The target here is uridine phosphorylase from Bacteroides pyogenes, an enzyme that reversibly splits uridine into uracil and a sugar phosphate; the chain modelled may be just one domain of it. The starting binder is a nanobody, numbered straight along its chain rather than by an antibody scheme. Structures and outcomes alike are computed, not measured: every "better" or "worse" below reflects a predicted interface score, not an affinity from the bench.

Target: MPQNYIAMKKYFPSSELIINEDGSVFHLHLKPEMLADKVILVGDPGRVALVASHFENKECEVESREFKTITGTYKGKRITVVSTGIGCDNIDIVVNELDALANIDFGTREEKENFRQLELVRIGTCGGCNPTLR

Starting nanobody: QVQLQESGGGLVQAGGSLRLSCVASGRTVSRLFMVWFRQAPGKERKFVAAIHRGRIKYAESVKGRFTISRDNAKNTVHLQMNSLKPEDTAVYYCHSYRSYYSPHYWGKGTQVTVSS

A model of the two together, with the target as the first chain:
Amino acid sequence: MPQNYIAMKKYFPSSELIINEDGSVFHLHLKPEMLADKVILVGDPGRVALVASHFENKECEVESREFKTITGTYKGKRITVVSTGIGCDNIDIVVNELDALANIDFGTREEKENFRQLELVRIGTCGGCNPTLR
Amino acid sequence: QVQLQESGGGLVQAGGSLRLSCVASGRTVSRLFMVWFRQAPGKERKFVAAIHRGRIKYAESVKGRFTISRDNAKNTVHLQMNSLKPEDTAVYYCHSYRSYYSPHYWGKGTQVTVSS
């Protein structure tokens, strides 16, 4: 795509992106303002609580089945920790929803002009899969 | 590369029930967002229900009356519609995709008509 032309923003109607009535994503139940740019992925909710026990301040805590999220501050840096659950399909769910949270304006349903660069660090084991981020 | 075929529509009296089916080919339904939409004449297409990886969402207008389910062995998604009202009259569409930015597929729709 030419770098010097202004393209129309891609729009994601409800047929393309499901947003819950409370403004959160389908599986994680996160809203865009809850997500830090630095994200730690762990295997289960117990490990989320363990990682977050080191946080200086907790902004929010959300749990939906295997997906638990805590955002807070560690050594002056804003960090989100998210549990993925088990398997490649679960990892894909988390990565896809984090991508939407970072790069879609949930009020207009349009891609943002400037994509957020999420820093993902995965702690623990997950057999044979890699997170996919756009 | 996903083909969707809806069935089970028809004419029913208010208070009755219908069961819609959407058979998918090309990919397994267990990995896809499988969504029902409906469109009344002259109206926009509206969300009804979705299932993805064991998680289910309903439009408020159908909660408690409609049930979405998945039969992985038959690669089929169902919409059980109970306590039907004239307001439920619409063409019901099966819709499918892997992720929000991937290709999206639609069936041709099946007519549901609820008479009072």
């Amino acid at each position: 795509m030419p770098q010097n032309y202004i393209a129309m923003k891609k729009y994601f109607p409800s047929s393309e992106l499901i947003i819950n009535e409370d403004g959160s994503v389908f599986h994680l139940h996160l809203k865009p303002e809850m997500l830090a740019d630095k994200v730690i992925l762990v295997g289960d909710p117990g490990r989320v609580a363990l990682v977050a026990s080191h946080f200086e301040n907790k902004e929010c805590e959300v749990e939906s089945r295997e997906f638990k999220t805590i955002t807070g501050t560690y050594k002056g840096k804003r960090i989100t920790v998210v549990s993925t659950g088990i398997g490649c399909d679960n990892i894909d769910i988390v990565v896809n929803e984090l991508d939407a949270l970072a790069n879609i304006d949930f009020g207009t349903r349009e891609e943002k002009e400037n994509f957020r660069q999420l820093e993902l660090v995965r702690i623990g084991t997950c057999g044979g899969c890699n997170p996919t981020l756009r | 590369q996903v083909q969707l075929q809806e069935s089970g529509g028809g004419l029913v009296q208010a208070g009755g029930s219908l069961r819609l089916s959407c058979v998918a080919s090309g990919r397994t339904v267990s990995r896809l967002f499988m969504v029902w939409f409906r469109q009344a004449p002259g109206k926009e297409r509206k969300f009804v229900a979705a299932i993805h990886r064991g998680r289910i969402k309903y439009a408020e207008s159908v909660k408690g009356r409609f049930t979405i389910s998945r039969d992985n062995a038959k690669n089929t998604v169902h919409l059980q519609m109970n306590s039907l009202k004239p307001e439920d009259t619409a063409v019901y569409y099966c819709h499918s995709y892997r992720s929000y930015y991937s290709p999206h597929y639609w069936g041709k729709g099946t007519q549901v008509t609820v008479s009072s």

In the starting model, all three CDRs touch the target. In CDR1, Arg31 forms a salt bridge with the target's Asp89, and Phe33 packs against target Ile18 and Phe26. CDR2 lies over target Phe26, His27 and Arg65. CDR3 reaches the target loop around Ser15 and the helix carrying Asn96 and Asp99, mostly through His95, Tyr100, Tyr101 and His104. Each mutant below is built on the current lead, meaning the best design so far.

Mutant 1: Arg55→Leu

Binder Arg55, in CDR2, packs on target Phe26, His27 and Arg65 and hydrogen-bonds to His29 and Ser64. It also puts its positive charge near that of Arg65. The edit swaps it for leucine.

Arg55→Leu is predicted to weaken binding, so the lead stays as it was. The model gives no trustworthy placement for Leu55. Leucine removes the charge clash, but it can't make the side-chain hydrogen bonds either, which may be the larger loss.

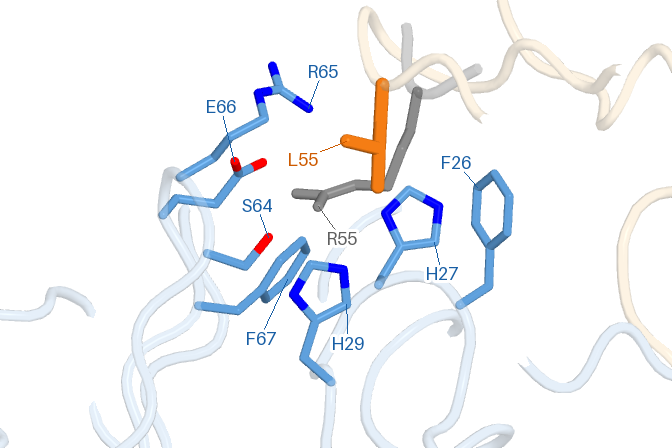
Close-up of Arg55→Leu near target Phe26, His27, Ser64 and Arg65, with the old side chain in gray, the new one in orange and the target's residues in blue. The close-ups each come from a single predicted structure, whose polar contacts are dashed; the discussion ignores those that don't recur across predictions.

Mutant 2: Phe33→Leu

Phe33 sits in CDR1, with its ring against target Ile18 and Phe26. The edit keeps the residue greasy but drops the ring.

CDR1, hydrophobic contact, Phe33→Leu: probably a much worse binder. The lead is unchanged. The new side chain has no reliable modelled position, so there are no contacts to compare. My inference is that leucine fills this greasy patch less well than an aromatic ring.

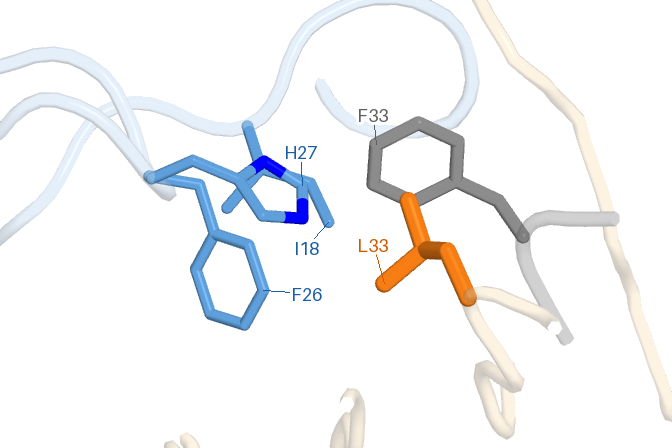
Close-up of Phe33→Leu beside target Ile18, Phe26 and His27.

Mutant 3: Arg53→Ser

Arg53, in CDR2, packs on target Asp89 and Ile93 and forms a salt bridge with Asp89. Serine is much smaller and uncharged.

The Arg53→Ser variant is predicted to bind more strongly, and it becomes the current lead. Ser53 makes only slight contact with target His27 and Ile93. Losing a salt bridge looks like a bad trade, but binder Arg31 also pairs with Asp89, so the second arginine may have been redundant.

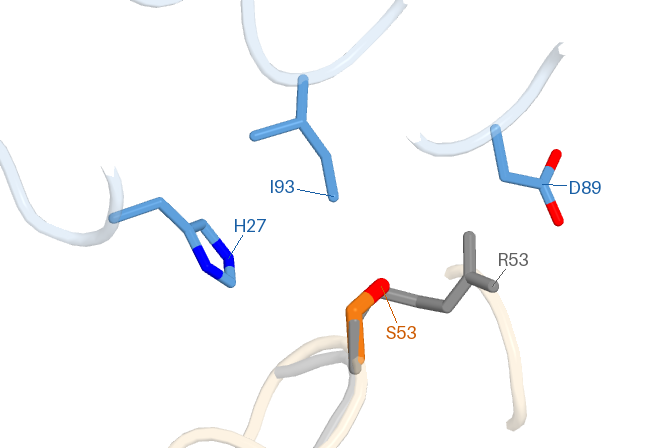
Close-up of Arg53→Ser with target His27, Asp89 and Ile93.

Mutant 4: Arg55→Phe

Back to position 55. In the current lead, Arg55 packs on target Phe26 and His27, hydrogen-bonds to Ser64 and still sits near the like-charged Arg65.

Relative to the current lead, the predicted affinity for the target is neither raised nor lowered, so the edit isn't carried forward. Phe55 packs on target Phe26, His27, Arg65 and Phe67, while binder Lys57 loses its hydrogen bond to the backbone of Ile19. Extra ring contact probably offsets the lost polar ones.

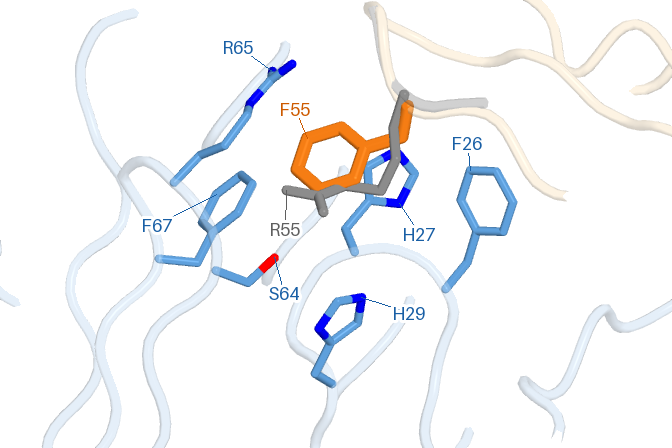
Close-up of Arg55→Phe among target Phe26, His27, Ser64, Arg65 and Phe67.

Mutant 5: Tyr100→Asn

Tyr100, in CDR3, packs on target Phe12, Leu17, Ala100 and Ile104 and hydrogen-bonds to target Asp99. Asparagine is polar but far smaller.

Tyr100→Asn is predicted to weaken binding severely, and the lead stands. Asn100 can't be placed with confidence. It is probably too small to cover the greasy surface that the tyrosine covered.

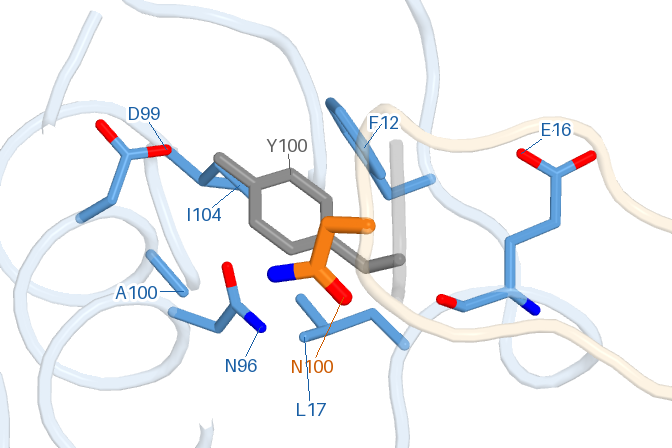
Close-up of Tyr100→Asn by target Phe12, Leu17, Asp99, Ala100 and Ile104.

Mutant 6: Arg31→Thr, Ser53→Arg, Tyr97→Phe

Three edits at once. Arg31 packs on and salt-bridges target Asp89; Ser53 lightly touches His27 and Ile93; Tyr97, in CDR3, lightly touches target Ser15, Glu16 and Ile18.

CDR1, CDR2 and CDR3, Arg31→Thr with Ser53→Arg and Tyr97→Phe: probably a much worse binder. The lead holds. None of the three new side chains gets a dependable position. Threonine can't replace arginine's charge opposite Asp89, a plausible part of the problem, but the edits can't be separated.

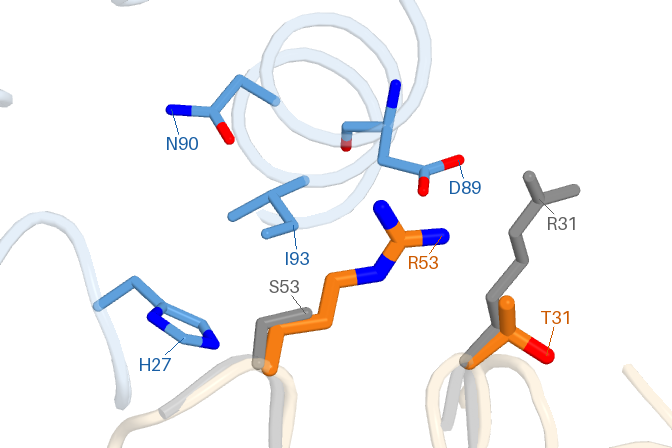
Close-up of Ser53→Arg and Arg31→Thr, laid onto the earlier design's pose, with target His27, Asp89 and Ile93.

Mutant 7: Tyr101→Phe

Tyr101, in CDR3, hydrogen-bonds to target Asn96 and packs on Asn96 and Arg134. This edit removes a single hydroxyl.

The Tyr101→Phe variant is predicted to bind far less strongly, so Tyr101 stays in the lead. The model doesn't settle on a pose for Phe101. Since the rings are otherwise alike, the missing hydroxyl is the likely culprit.

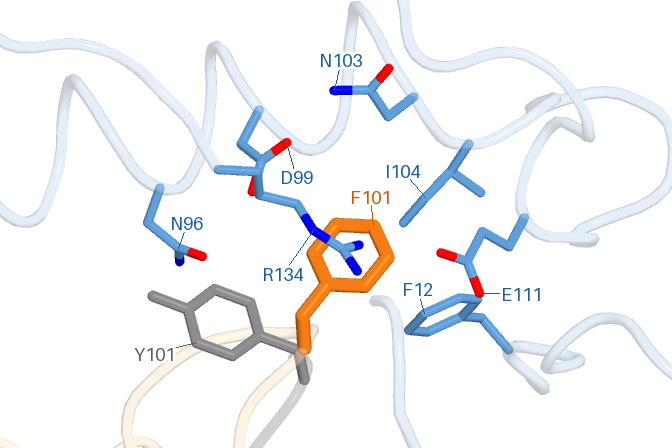
Close-up of Tyr101→Phe near target Asn96, Asp99 and Arg134.

Mutant 8: His95→Phe

His95, at the start of CDR3, packs on target Ser15 and hydrogen-bonds to that residue's backbone. Phenylalanine keeps a ring but can't make the hydrogen bond.

Relative to the current lead, the predicted affinity is greatly lowered, and the edit is dropped. Where Phe95 would sit is unclear in the model. The lost hydrogen bond is a reasonable suspect.

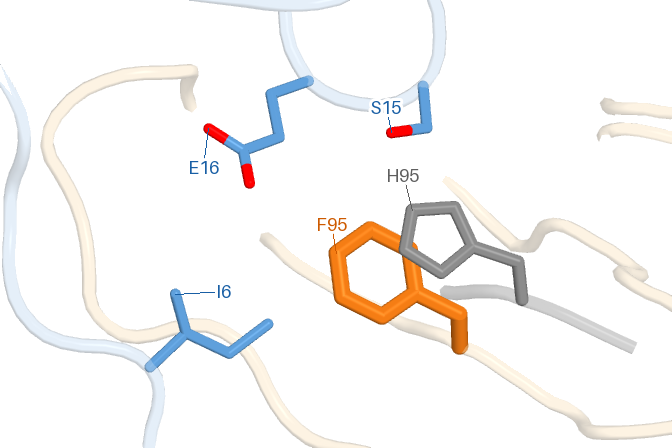
Close-up of His95→Phe against target Ile6, Ser15 and Glu16.

Mutant 9: Gly54→Ser, Tyr97→Phe, Ser99→Lys

Gly54, in CDR2, makes a backbone hydrogen bond to target Arg65. Tyr97 lightly touches Ser15, Glu16 and Ile18, and Ser99, also in CDR3, grazes Asn96.

Together, these edits are predicted to weaken binding, and the lead doesn't change. Ser54 keeps the backbone hydrogen bond, Phe97 packs on target Ile18, and Lys99 packs on Asn96, as does binder Tyr100. Tyr101, however, loses its hydrogen bond to Asn96. That loss may matter, though nothing here says which edit is responsible.

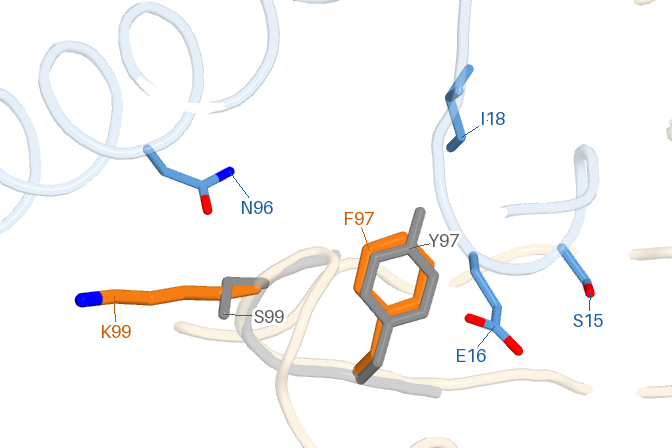
Close-up of Tyr97→Phe and Ser99→Lys with target Ser15, Glu16, Ile18 and Asn96.

Mutant 10: Tyr100→Met

Tyr100 still packs on target Phe12, Leu17, Ala100 and Ile104 and hydrogen-bonds to Asp99. Methionine is long and greasy.

CDR3, mixed greasy and polar contact, Tyr100→Met: probably a much worse binder. The lead remains. Met100 keeps Phe12, Leu17 and Ala100 but loses Ile104 and the hydrogen bond. Binder Tyr101 switches its own hydrogen bond from Asn96 to Asp99. Greasy contact alone seems not to be enough here.

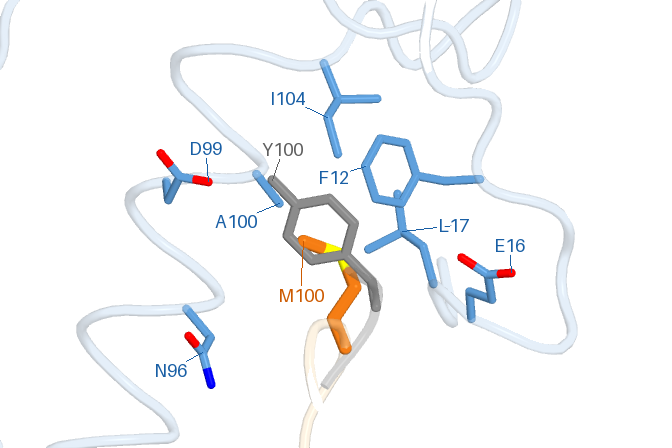
Close-up of Tyr100→Met by target Phe12, Leu17, Asn96, Asp99 and Ala100.

Mutant 11: Tyr100→Gln

Same tyrosine, same contacts, but now the replacement is long and polar.

The Tyr100→Gln variant is predicted to bind about as strongly as the lead, which is kept. Gln100 packs on target Phe12 and Leu17 and hydrogen-bonds to the backbone of Asn96, while Tyr101 gives up its bond to Asn96. Glutamine seems to have both the length and the polarity to stand in for tyrosine.

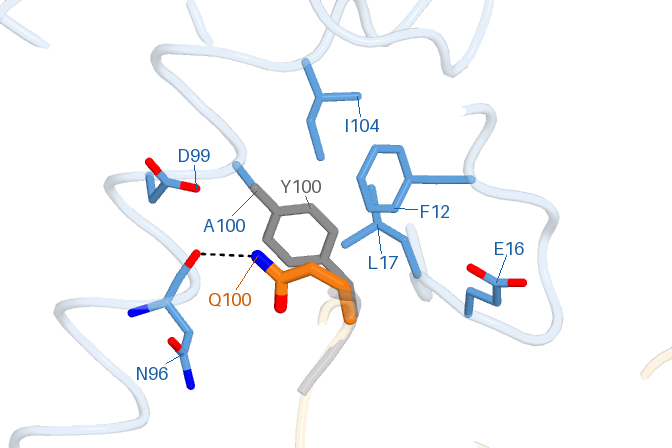
Close-up of Tyr100→Gln among target Phe12, Leu17, Asn96 and Asp99.

Mutant 12: Arg31→Ala, Val35→Ser, Arg98→Tyr

Arg31 holds target Asp89 by packing and a salt bridge. Val35, in CDR1, lightly touches Ile18, and Arg98, in CDR3, lightly touches Asp92.

Relative to the current lead, the predicted affinity is lowered by a wide margin, so none of these edits is kept. No new side chain is placed reliably. Two positive charges facing acidic target residues are gone, a likely cost, but the edits aren't tested apart.

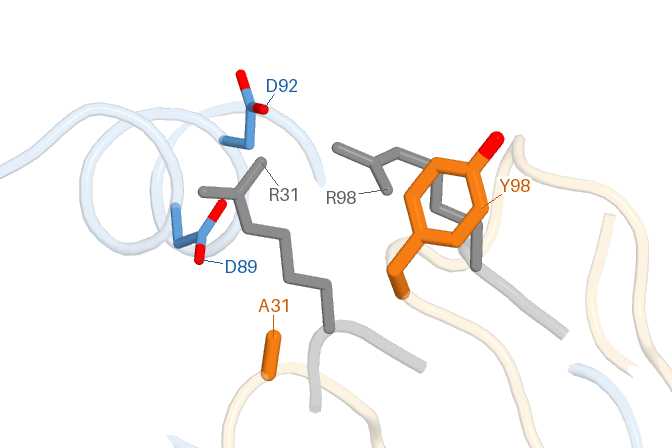
Close-up of Arg31→Ala and Arg98→Tyr with target Asp89 and Asp92.

Mutant 13: Ala50→Val

Ala50, in CDR2, just reaches target Ile18 and Phe26. Valine is slightly bigger and equally greasy.

Ala50→Val is predicted to have no real effect on binding, and the lead keeps its alanine. Val50 packs on both Ile18 and Phe26, but binder Lys57 loses its packing on those same residues and His52 loses Phe26. The gains and losses appear to cancel.

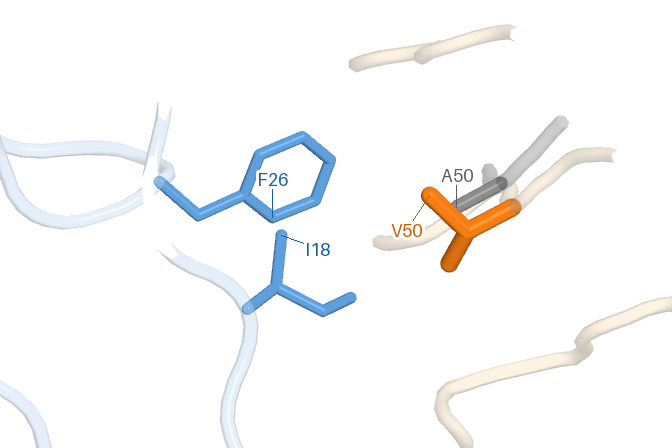
Close-up of Ala50→Val against target Ile18 and Phe26.

Mutant 14: Arg55→His

Arg55 in the lead still packs on target Phe26 and His27, bonds to Ser64 and sits near Arg65.

CDR2, next to a positive charge, Arg55→His: probably a neutral change. The lead stays put. His55 packs on target Phe26, His27, Arg65 and Phe67, while Lys57 loses its hydrogen bond to the backbone of Ile19. As with phenylalanine, ring contact probably makes up for the lost polar contact.

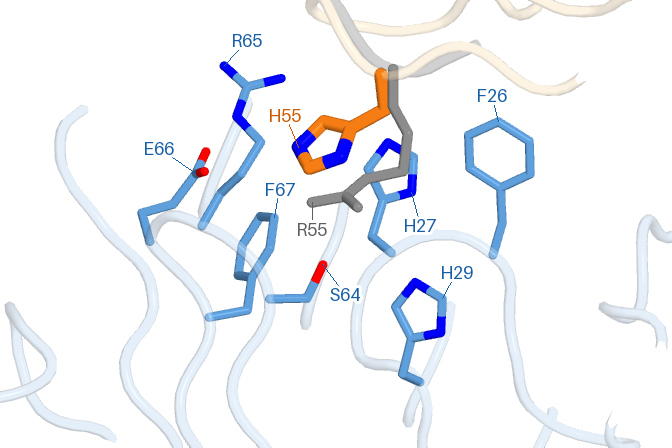
Close-up of Arg55→His near target Phe26, His27, Ser64, Arg65 and Phe67.

Mutant 15: Arg55→Phe, Tyr97→Phe, Ser99→Tyr

Arg55 has the contacts just described. Tyr97 lightly touches target Ser15, Glu16 and Ile18, and Ser99 grazes Asn96.

The triple variant is predicted to bind more strongly, and all three edits enter the current lead. Phe55 packs on target Phe26, His27, Ser64, Arg65 and Phe67; Phe97 packs on Ile18; Tyr99 hydrogen-bonds to Asp92 and packs on Asp92 and Asn96. Added aromatic contact is the likely theme. Arg55→Phe looked neutral alone in this background, so the predicted gain probably needs at least one of the CDR3 edits.

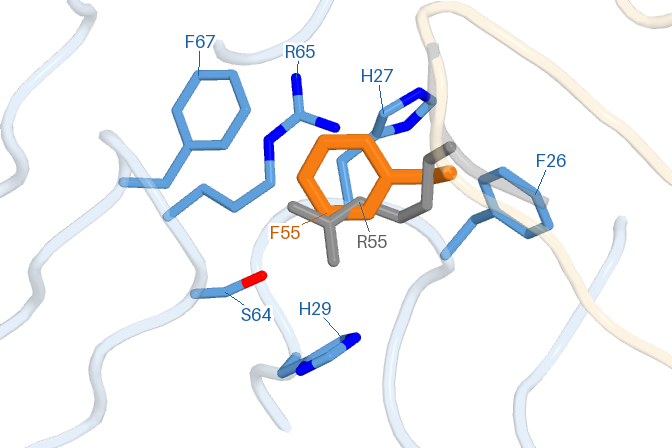
Close-up of Arg55→Phe with target Phe26, His27, Ser64, Arg65 and Phe67.

Mutant 16: His104→Gly

His104, late in CDR3, hydrogen-bonds to the backbone of target Ser15 and packs on Glu16. Glycine has no side chain to do either.

Relative to the current lead, the predicted affinity is raised, and Gly104 is carried forward. It makes no lasting contact itself, but binder Phe97 now packs on Ser15 and Phe37 on Ser14. Arg98 loses a salt bridge with Asp92. These contacts don't clearly explain the gain; less bulk may let the neighbors settle closer.

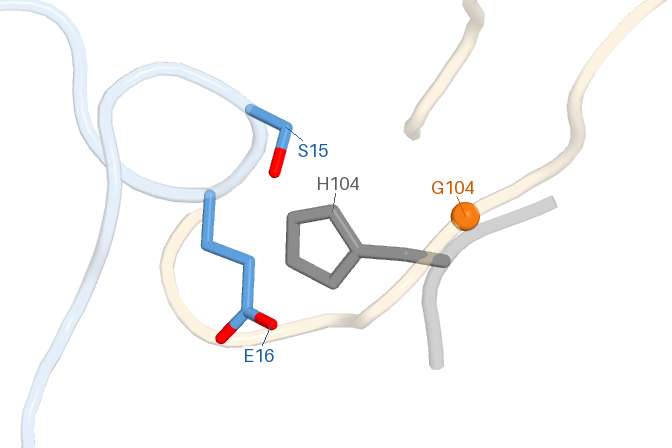
Close-up of His104→Gly beside target Ser15 and Glu16.

Mutant 17: His95→Gln

His95 packs on target Ser15 and hydrogen-bonds to its backbone. Glutamine can hydrogen-bond too, but has no ring.

His95→Gln is predicted to weaken binding drastically, so histidine stays. Oddly, Gln95 keeps both contacts. Elsewhere, Phe97 loses its packing on Ser15 and Glu16, and Tyr100 loses a hydrogen bond to Glu97 while gaining contact with Ile18. The contacts don't fully account for so large a drop.

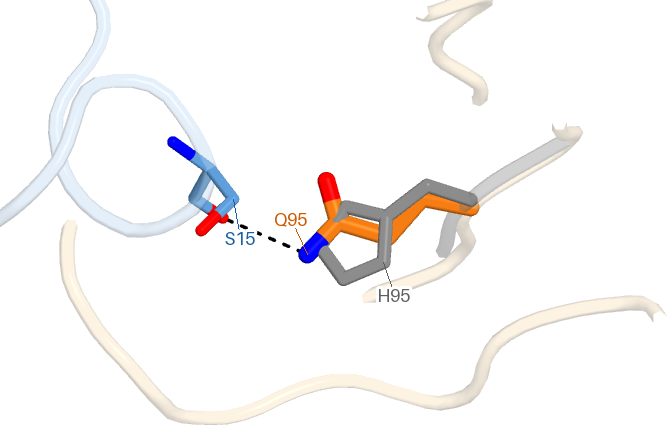
Close-up of His95→Gln at target Ser15.

Mutant 18: Arg31→Lys, Ser53→Gly, Tyr99→Pro

Arg31 packs on and salt-bridges target Asp89, Ser53 now makes a backbone hydrogen bond to Arg65, and Tyr99 packs on Asp92.

CDR1, CDR2 and CDR3, Arg31→Lys with Ser53→Gly and Tyr99→Pro: probably a much worse binder. The lead is retained. Lys31 keeps the salt bridge, and Gly54 takes over the backbone bond to Arg65. Pro99 only brushes Asn96, and Arg98 loses its salt bridge with Asp89. Losing the tyrosine's aromatic contact may hurt, but the edits are not isolated.

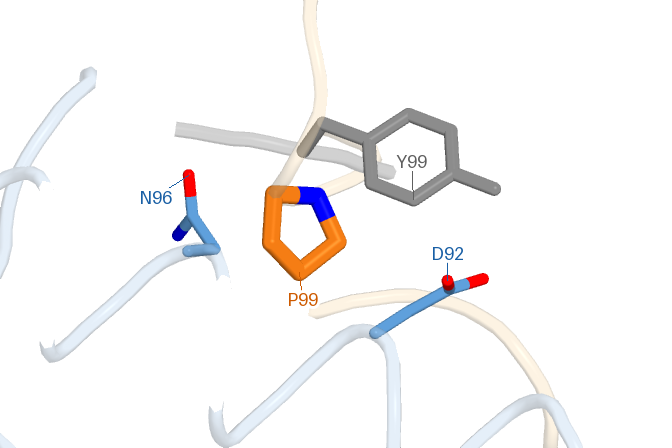
Close-up of Tyr99→Pro with target Asp92 and Asn96.

Where it ends up

The best design overall is the His104→Gly mutant, which differs from the start by Arg53→Ser, Arg55→Phe, Tyr97→Phe, Ser99→Tyr and His104→Gly. It is predicted to be a far better binder than the starting nanobody.

Final nanobody: QVQLQESGGGLVQAGGSLRLSCVASGRTVSRLFMVWFRQAPGKERKFVAAIHSGFIKYAESVKGRFTISRDNAKNTVHLQMNSLKPEDTAVYYCHSFRYYYSPGYWGKGTQVTVSS

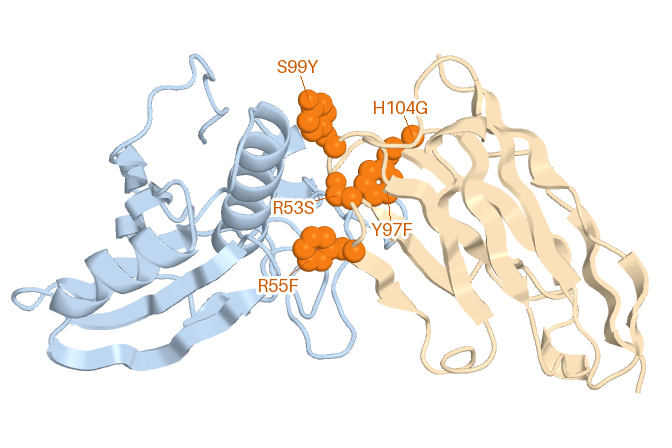
The whole final complex, with the target in pale blue, the binder in pale orange and the side chains that differ from the start as orange spheres.

What this target wants from a binder

The predictions favor an aromatic ring at position 33, against target Ile18 and Phe26. At 55, next to Phe26, His27 and Arg65, phenylalanine and histidine each match arginine, while leucine fell short in the earlier, Arg53 background.

In CDR3, the predictions favor keeping His95: neither a ring without the hydrogen bond nor a hydrogen bond without the ring holds up. They also favor keeping the hydroxyl of Tyr101. Position 100 wants a side chain that is both long and polar; tyrosine and glutamine suit it, asparagine and methionine don't.

Arg31 faces the acidic Asp89 and is best left alone, although it was only ever changed alongside other residues. The same doubt covers Arg98. Phe97 and Tyr99 belong to an improved combination, but Phe97 also appears in two that failed, so neither has proven itself alone.

Finally, more contact isn't always better. Small residues at 53 and 104 are favored over the larger ones they replaced, even though each swap gives up a polar contact.